Client: An isoleucine on one strand of my target meets two loops of my nanobody. The target is a GIY-YIG domain-containing protein from Candidatus Pacearchaeota.

Target sequence: MAWGRKKSGSVYFLRSTRANGAKQTYTGSTTRSVSTRLGEHKKSIGTKKSWVGRGTGVRLIGSFPSKNPRKAEATIKMRRRERFGY

Starting nanobody: QVQLQESGGGLVQPGGSLRLSCAASGRTIRDDLVSWFRQAPGKEREFVAVALPSDFGLFYADSVQGRFTVSRDDAKNTVYLQMNSLKPEDTAVYYCAITPPGGNVNDADYWGQGTQVTVSS

Predicted complex (target, then binder):
Amino acid sequence: MAWGRKKSGSVYFLRSTRANGAKQTYTGSTTRSVSTRLGEHKKSIGTKKSWVGRGTGVRLIGSFPSKNPRKAEATIKMRRRERFGY
Amino acid sequence: QVQLQESGGGLVQPGGSLRLSCAASGRTIRDDLVSWFRQAPGKEREFVAVALPSDFGLFYADSVQGRFTVSRDDAKNTVYLQMNSLKPEDTAVYYCAITPPGGNVNDADYWGQGTQVTVSS
Repeated sequence: MAWGRKKSGSVYFLRSTRANGAKQTYTGSTTRSVSTRLGEHKKSIGTKKSWVGRGTGVRLIGSFPSKNPRKAEATIKMRRRERFGY
Repeated sequence: QVQLQESGGGLVQPGGSLRLSCAASGRTIRDDLVSWFRQAPGKEREFVAVALPSDFGLFYADSVQGRFTVSRDDAKNTVYLQMNSLKPEDTAVYYCAITPPGGNVNDADYWGQGTQVTVSS
């Protein structure tokens, strides 16, 4: 029984087009397929439900596997803040 | 025809260092995700590191974080893996892989034939 076991998944990167036309990077993670999660992001375009949803478009830059995708995403975001201050 | 040639593997004692290279031909890798994987005998291939194109960054498996550094020299169409503080559990065949933009590195389009790294006292 694998109770309490971390779920494998992916970390992925999107290029978001913001309402003003600017391009910005979104980092996310998922234990489902990246294509499924990307579809949810695309469906959210034009809504106020999420950061991606407040933009006008999104495309996938790439993804990679992780045995602990939530931790990996958090680590990437922490290192971005340390390097760039945001 | 895209070809990836790994080099730099060998036998090293625990705590030692090795630098792997992966030279690509037949495709310019500037816009690609470039990754390293490894496979130990009797085990599934596992992700080690990825160098994203441009300014999107570098990422590592937890087991190698802080010890390994992936880098790329797009002008030479070459990817590197600097491996420091090597442990016996790092023993494996190491493969480089190329994933075009939008892909998942697990489903990379192009793979090298691998280079053996053995860490043993």

Consultant: That is target I61, contacted by CDR2 and CDR3. Numbering runs sequentially along each chain, without an antibody scheme. All structures and binding effects here are computed, not measured.

Client: What does L58E in the binder's CDR2 do?

Consultant: Predicted affinity increases greatly, and this becomes the working design. Leucine has no steady partner, whereas glutamate forms a salt bridge with R83 on a target helix. Charge pairing probably helps, though the pose also shifts, bringing binder P53 against target I61 and binder S54 into a hydrogen bond with target R15.

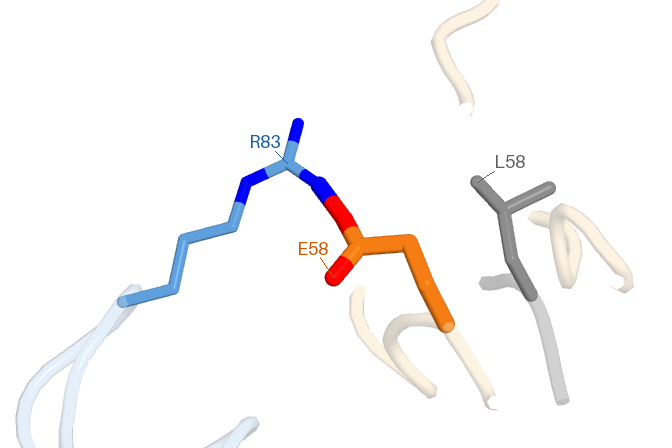
L58E beside target R83, with the old side chain gray, the new one orange and target residues blue. Only one of the repeated predictions is pictured each time, with dashes for its possible hydrogen bonds; a bond that most other predictions lack is treated as absent in the text.

Client: And F56Y, in the same loop?

Consultant: It is predicted to destabilize the complex severely. Phenylalanine lies against target F13, L14, T25 and I61. Tyrosine gains hydrogen bonds to target R15 and R80 but gives up F13 and L14, suggesting that its hydroxyl suits this largely nonpolar patch poorly.

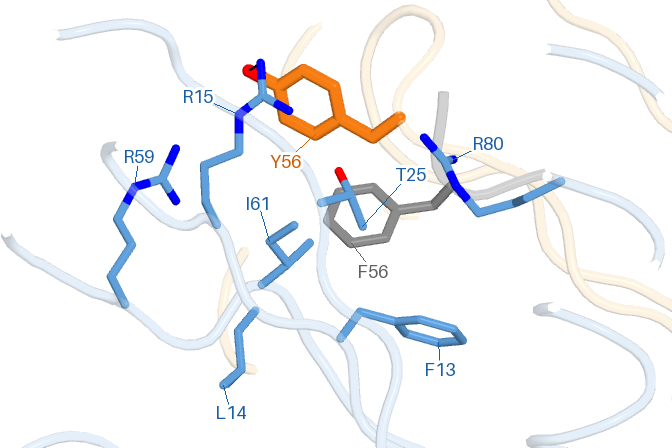
F56Y among target F13, L14, R15, T25, I61 and R80.

Client: What about G57P next door?

Consultant: Predicted binding is essentially unchanged, so glycine stays. Glycine only grazes target F84, while proline rests against target R79, R80 and F84. Binder D55 loses its contacts with target F84 and Y86, however, which may cancel the gain.

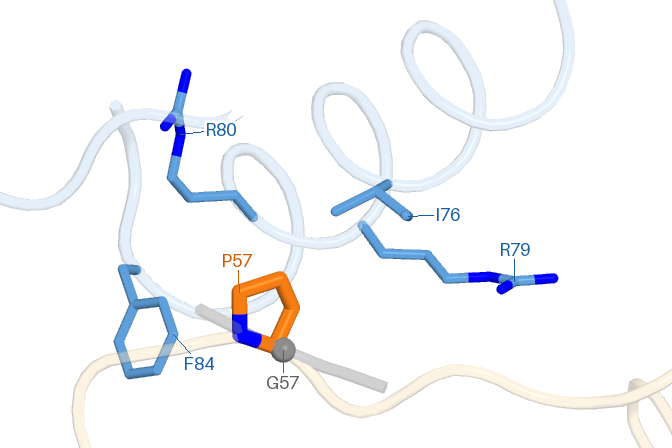
G57P with target I76, R79, R80 and F84.

Client: How does N106V in CDR3 fare?

Consultant: Predicted binding is improved, and the change is kept. Both residues sit against target P65, so the likely benefit is a nonpolar side chain meeting the proline ring in place of a polar amide.

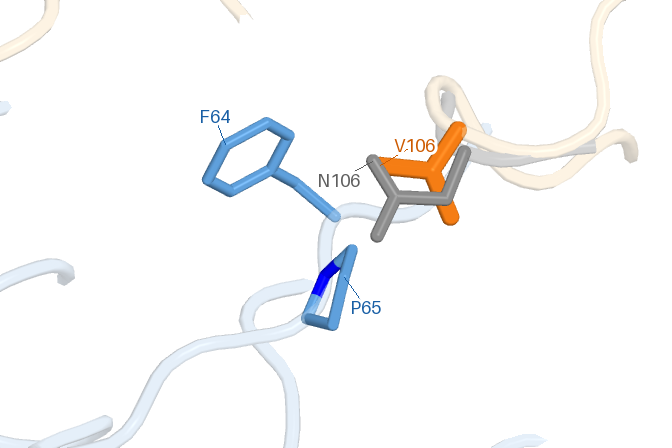
N106V beside target F64 and P65.

Client: What happens with D55G in CDR2?

Consultant: Predicted affinity decreases sharply. Aspartate forms a salt bridge with target R15, hydrogen-bonds to target Y86 and leans on both that residue and target F84. Glycine has no side chain to do this and merely brushes target T25.

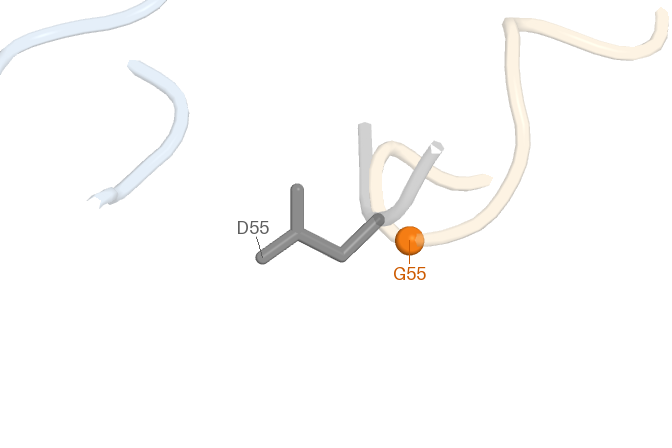
D55G, with the old binder laid onto the new pose.

Client: And P53A, also in CDR2?

Consultant: Predicted binding is greatly reduced. Proline rests on target I61, while alanine finds no lasting contact, and neighboring binder S54 loses its hydrogen bond to target R15. The ring may both cover the isoleucine and shape the loop.

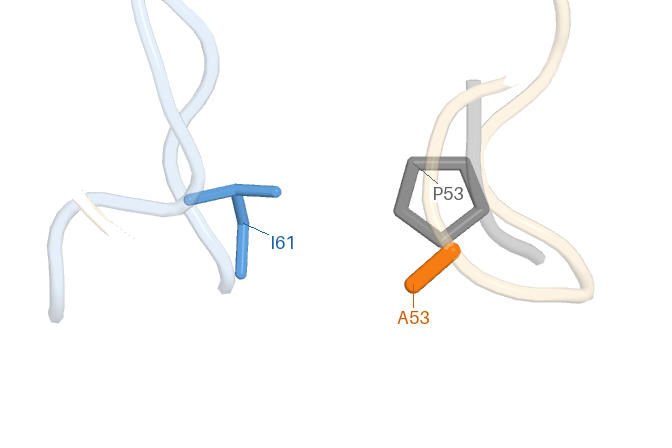
P53A beside target I61.

Client: What does L33F do in CDR1?

Consultant: This candidate has much lower predicted affinity. Phenylalanine keeps leucine's contacts with target I61 and G62 and adds target F13, but a backbone hydrogen bond between binder G102 and target L60 disappears, as does binder F47's contact with target F64. The larger ring may displace its surroundings.

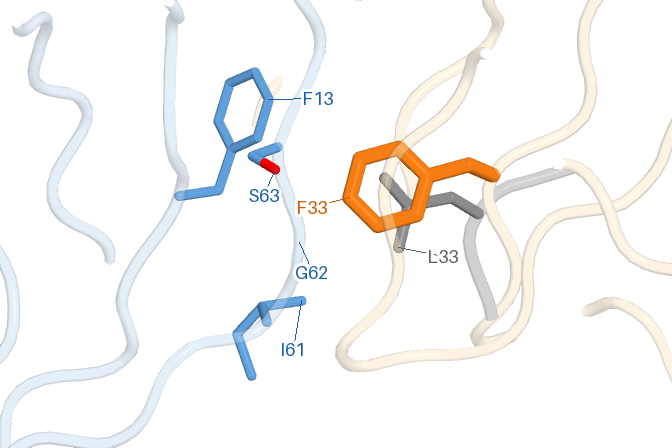
L33F with target F13, I61, G62 and S63.

Client: How about P100S in CDR3?

Consultant: Predicted binding stays about the same, and the working design retains proline. Either residue only skims target I61. Binder Q65 gains a hydrogen bond to target R79, without evident benefit.

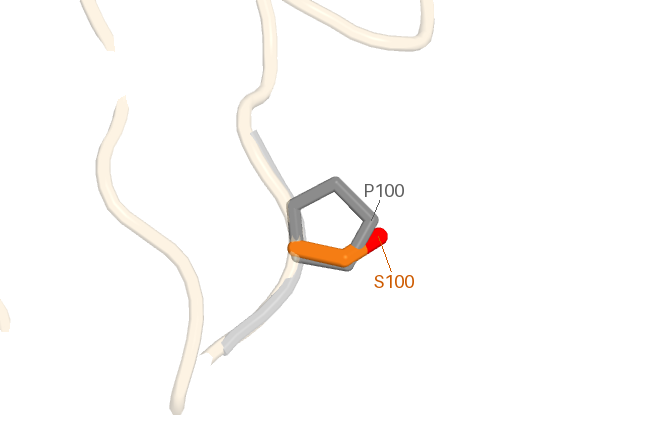
Close-up of P100S in the binder.

Client: What about F56L in CDR2?

Consultant: It is predicted to stabilize the complex and is carried forward. Leucine keeps target F13, T25 and I61 while releasing L14 and R15. Elsewhere, binder D55 gains a hydrogen bond to target T25, and binder F59 reaches target T75. A smaller hydrophobic residue plausibly lets its neighbors settle closer.

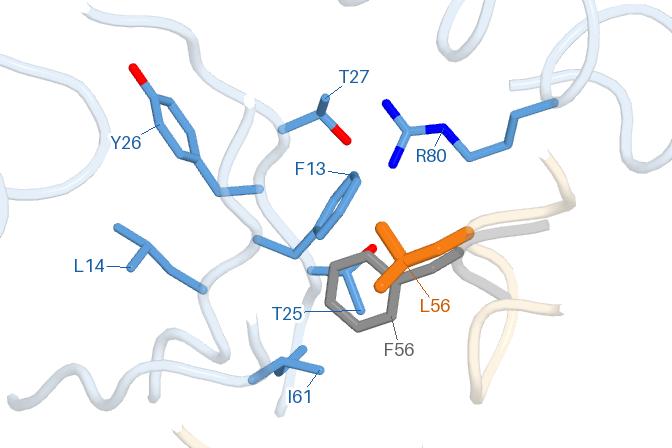
F56L among target F13, L14, T25, I61 and R80.

Client: How does P53S fare?

Consultant: Predicted affinity falls steeply. Proline sits against target I61, but with serine the binder has no reliable placement. As with alanine, losing the rigid ring may loosen CDR2.

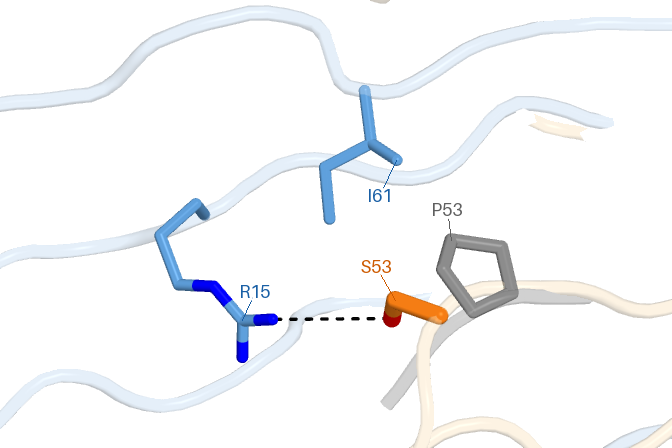
P53S with target R15 and I61.

Client: And L52Y, just before it?

Consultant: Predicted binding is strongly reduced. Leucine contacts target F13, and a bulkier, more polar tyrosine may not fit there. The resulting pose is too uncertain to confirm that.

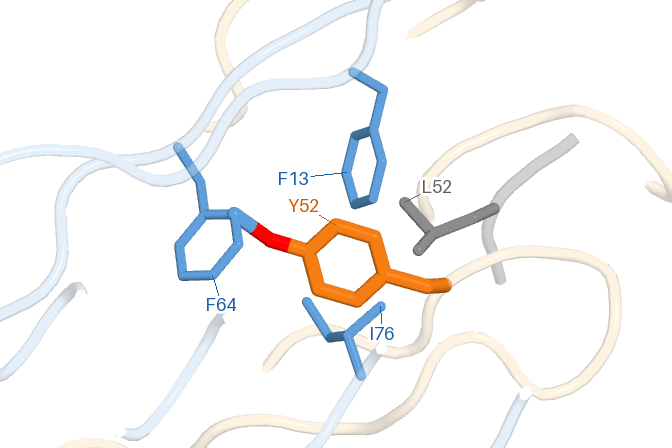
L52Y with target F13, F64 and I76.

Client: What does P53D give?

Consultant: A large decrease in predicted affinity. No trustworthy pose emerges, but trading proline's contact with target I61 for a charge beside that nonpolar residue is plausibly costly. All three replacements here also remove the ring's backbone constraint.

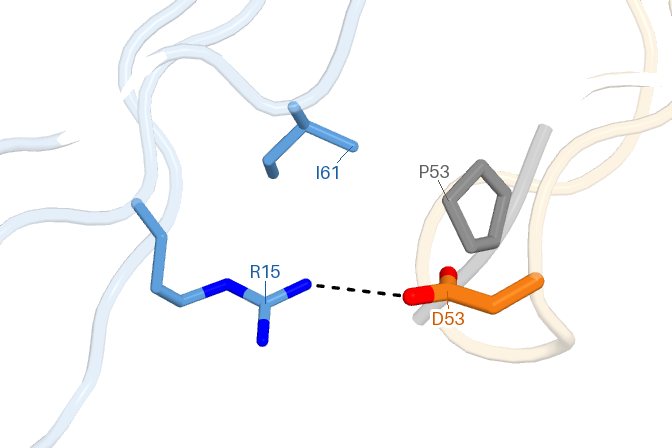
P53D with target R15 and I61.

Client: What about P100W in CDR3?

Consultant: It is predicted to destabilize the complex greatly. Proline hardly reaches target I61, and the tryptophan candidate cannot be placed with confidence. Since serine is tolerated, bulk is the likelier problem.

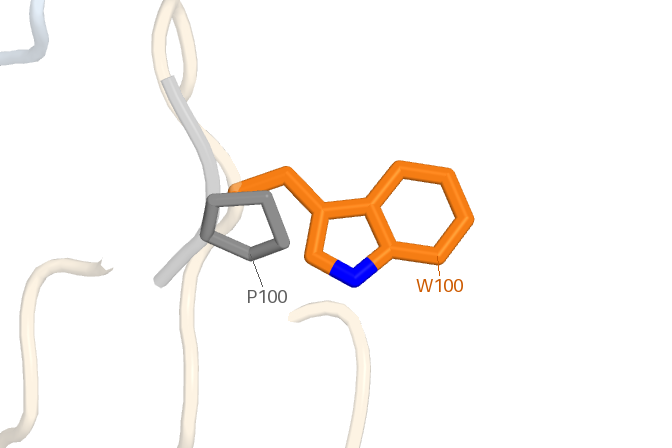
Close-up of P100W in the binder.

Client: And V106D, further along that loop?

Consultant: Predicted binding is much reduced. Aspartate touches target P65 just as valine does, while binder D55 loses its hydrogen bond to target T25. Together with the asparagine result, this suggests a preference for nonpolar surface, since proline offers nothing to compensate a charge.

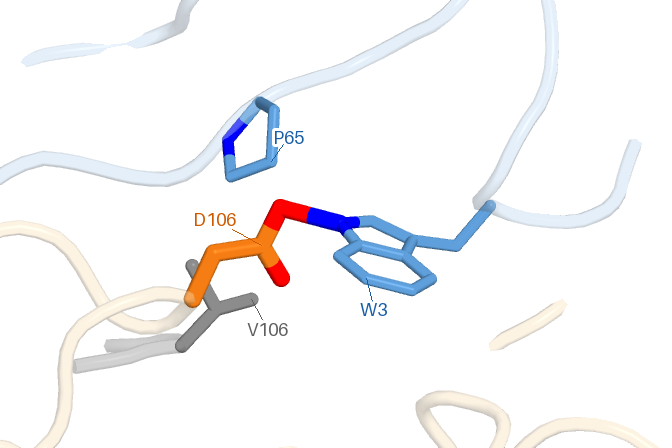
V106D with target W3 and P65.

Client: How does L56K in CDR2 do?

Consultant: Predicted affinity drops heavily. Leucine nestles among target F13, T25 and I61, whereas lysine yields no dependable pose. A positive charge probably suits that patch badly, especially with target R15 nearby.

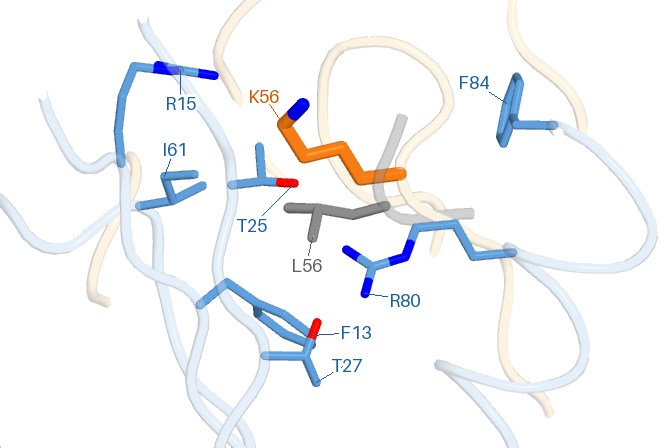
L56K laid onto the earlier design's pose, with target F13, R15, T25 and I61.

Client: What about D55F beside it?

Consultant: The predicted complex is greatly destabilized. Aspartate hydrogen-bonds to target T25 and Y86, which a phenylalanine side chain cannot do, and the new ring scarcely meets target F84. Aromatic neighbors alone apparently do not make a good site for another aromatic.

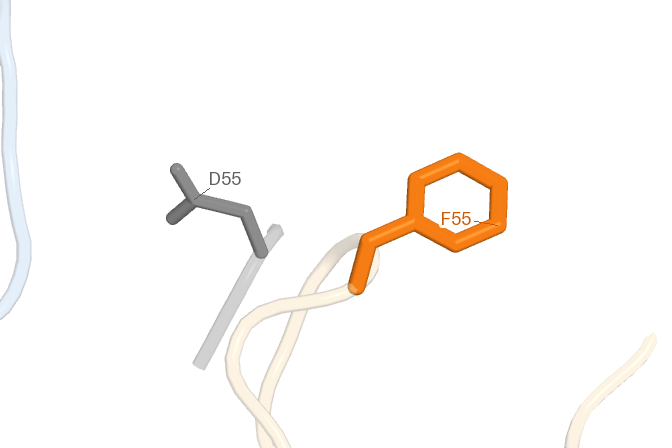
D55F, with the old binder laid onto the new pose.

Client: And D55G, now that the binder carries L56?

Consultant: Predicted binding is again sharply reduced. Aspartate's contacts with target T25, F84 and Y86 vanish, the pose shifts, and binder L56 leaves target F13 and T25. The aspartate seems to anchor this loop in both backgrounds.

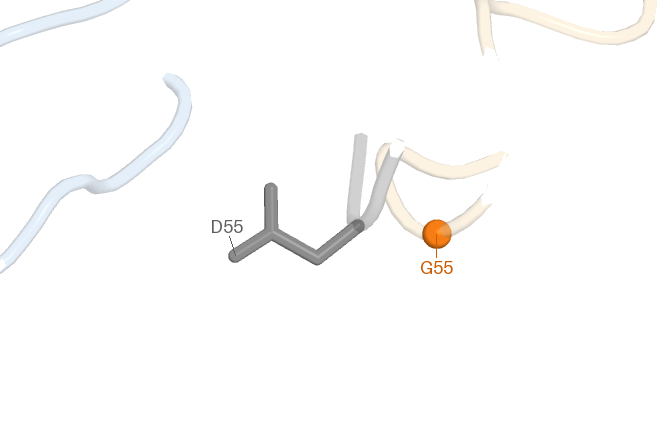
D55G, with the old binder superimposed on the new pose.

Client: What does F59S in CDR2 do?

Consultant: Predicted affinity decreases by a wide margin. Phenylalanine spans target F64 on a strand and A72, T75 and I76 on a helix. Serine retains only F64, presumably leaving that hydrophobic surface poorly covered.

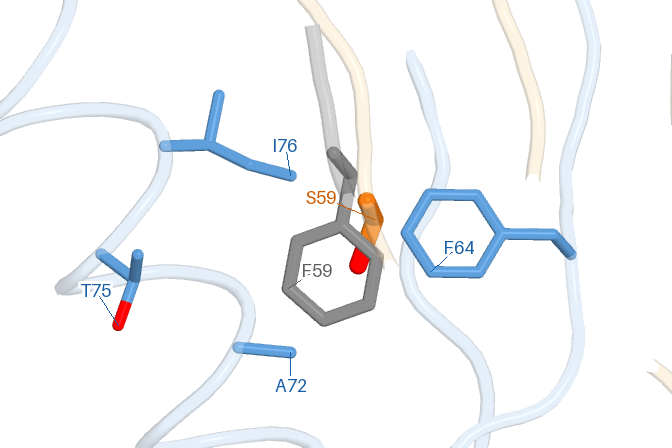
F59S with target F64, A72, T75 and I76.

Client: How about S54Y in the same loop?

Consultant: Predicted affinity increases, and the change joins the working design. Tyrosine preserves serine's hydrogen bond to target R15 and also lies against target R15, T25 and I61. It probably helps by adding packing without sacrificing the polar link.

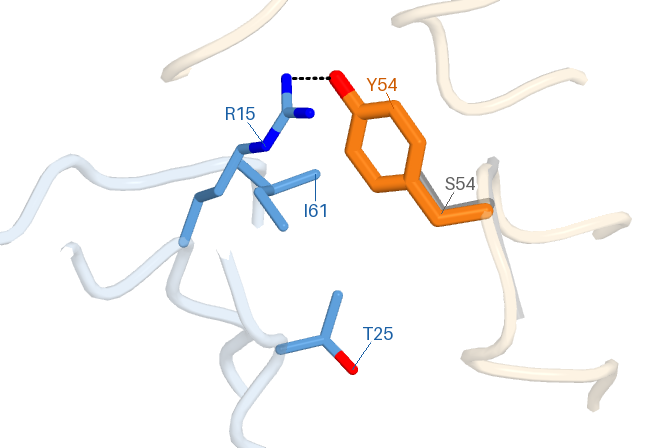
S54Y with target R15, T25 and I61.

Client: Which design comes out best overall?

Consultant: The one combining S54Y, F56L, L58E and N106V. Its predicted binding is greatly improved over the start, and its interface is modelled with confidence.

Its sequence: QVQLQESGGGLVQPGGSLRLSCAASGRTIRDDLVSWFRQAPGKEREFVAVALPYDLGEFYADSVQGRFTVSRDDAKNTVYLQMNSLKPEDTAVYYCAITPPGGNVVDADYWGQGTQVTVSS

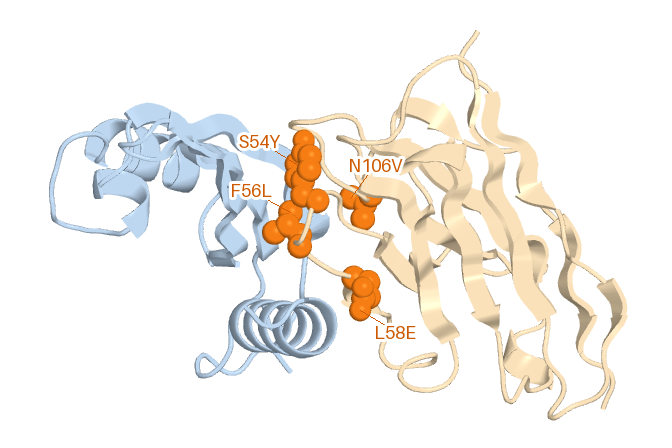
The whole final complex, with the target pale blue, the binder pale orange and side chains that differ from the start as orange spheres.

Client: So what does this target want from a binder?

Consultant: The predictions favor a CDR2 that combines fitted hydrophobic packing with specific polar partners. Around target I61, that means rigid proline at binder 53, tyrosine at 54 to pack and hydrogen-bond, and compact, nonpolar leucine at 56. Binder D55 supplies hydrogen bonds to target T25 and Y86 and a salt bridge to target R80, while binder E58 pairs with target R83. Binder F59 bridges strand and helix with its ring. In CDR3, backbone hydrogen bonds hold target L60, I61 and S63, and nonpolar V106 of the binder covers target P65.

On the binder, the predictions disfavor extra bulk at 33, 52 and 100, polar or charged groups at 56 and 106, and giving up P53, D55 or F59. Added contacts seem to pay only when those anchors stay in place.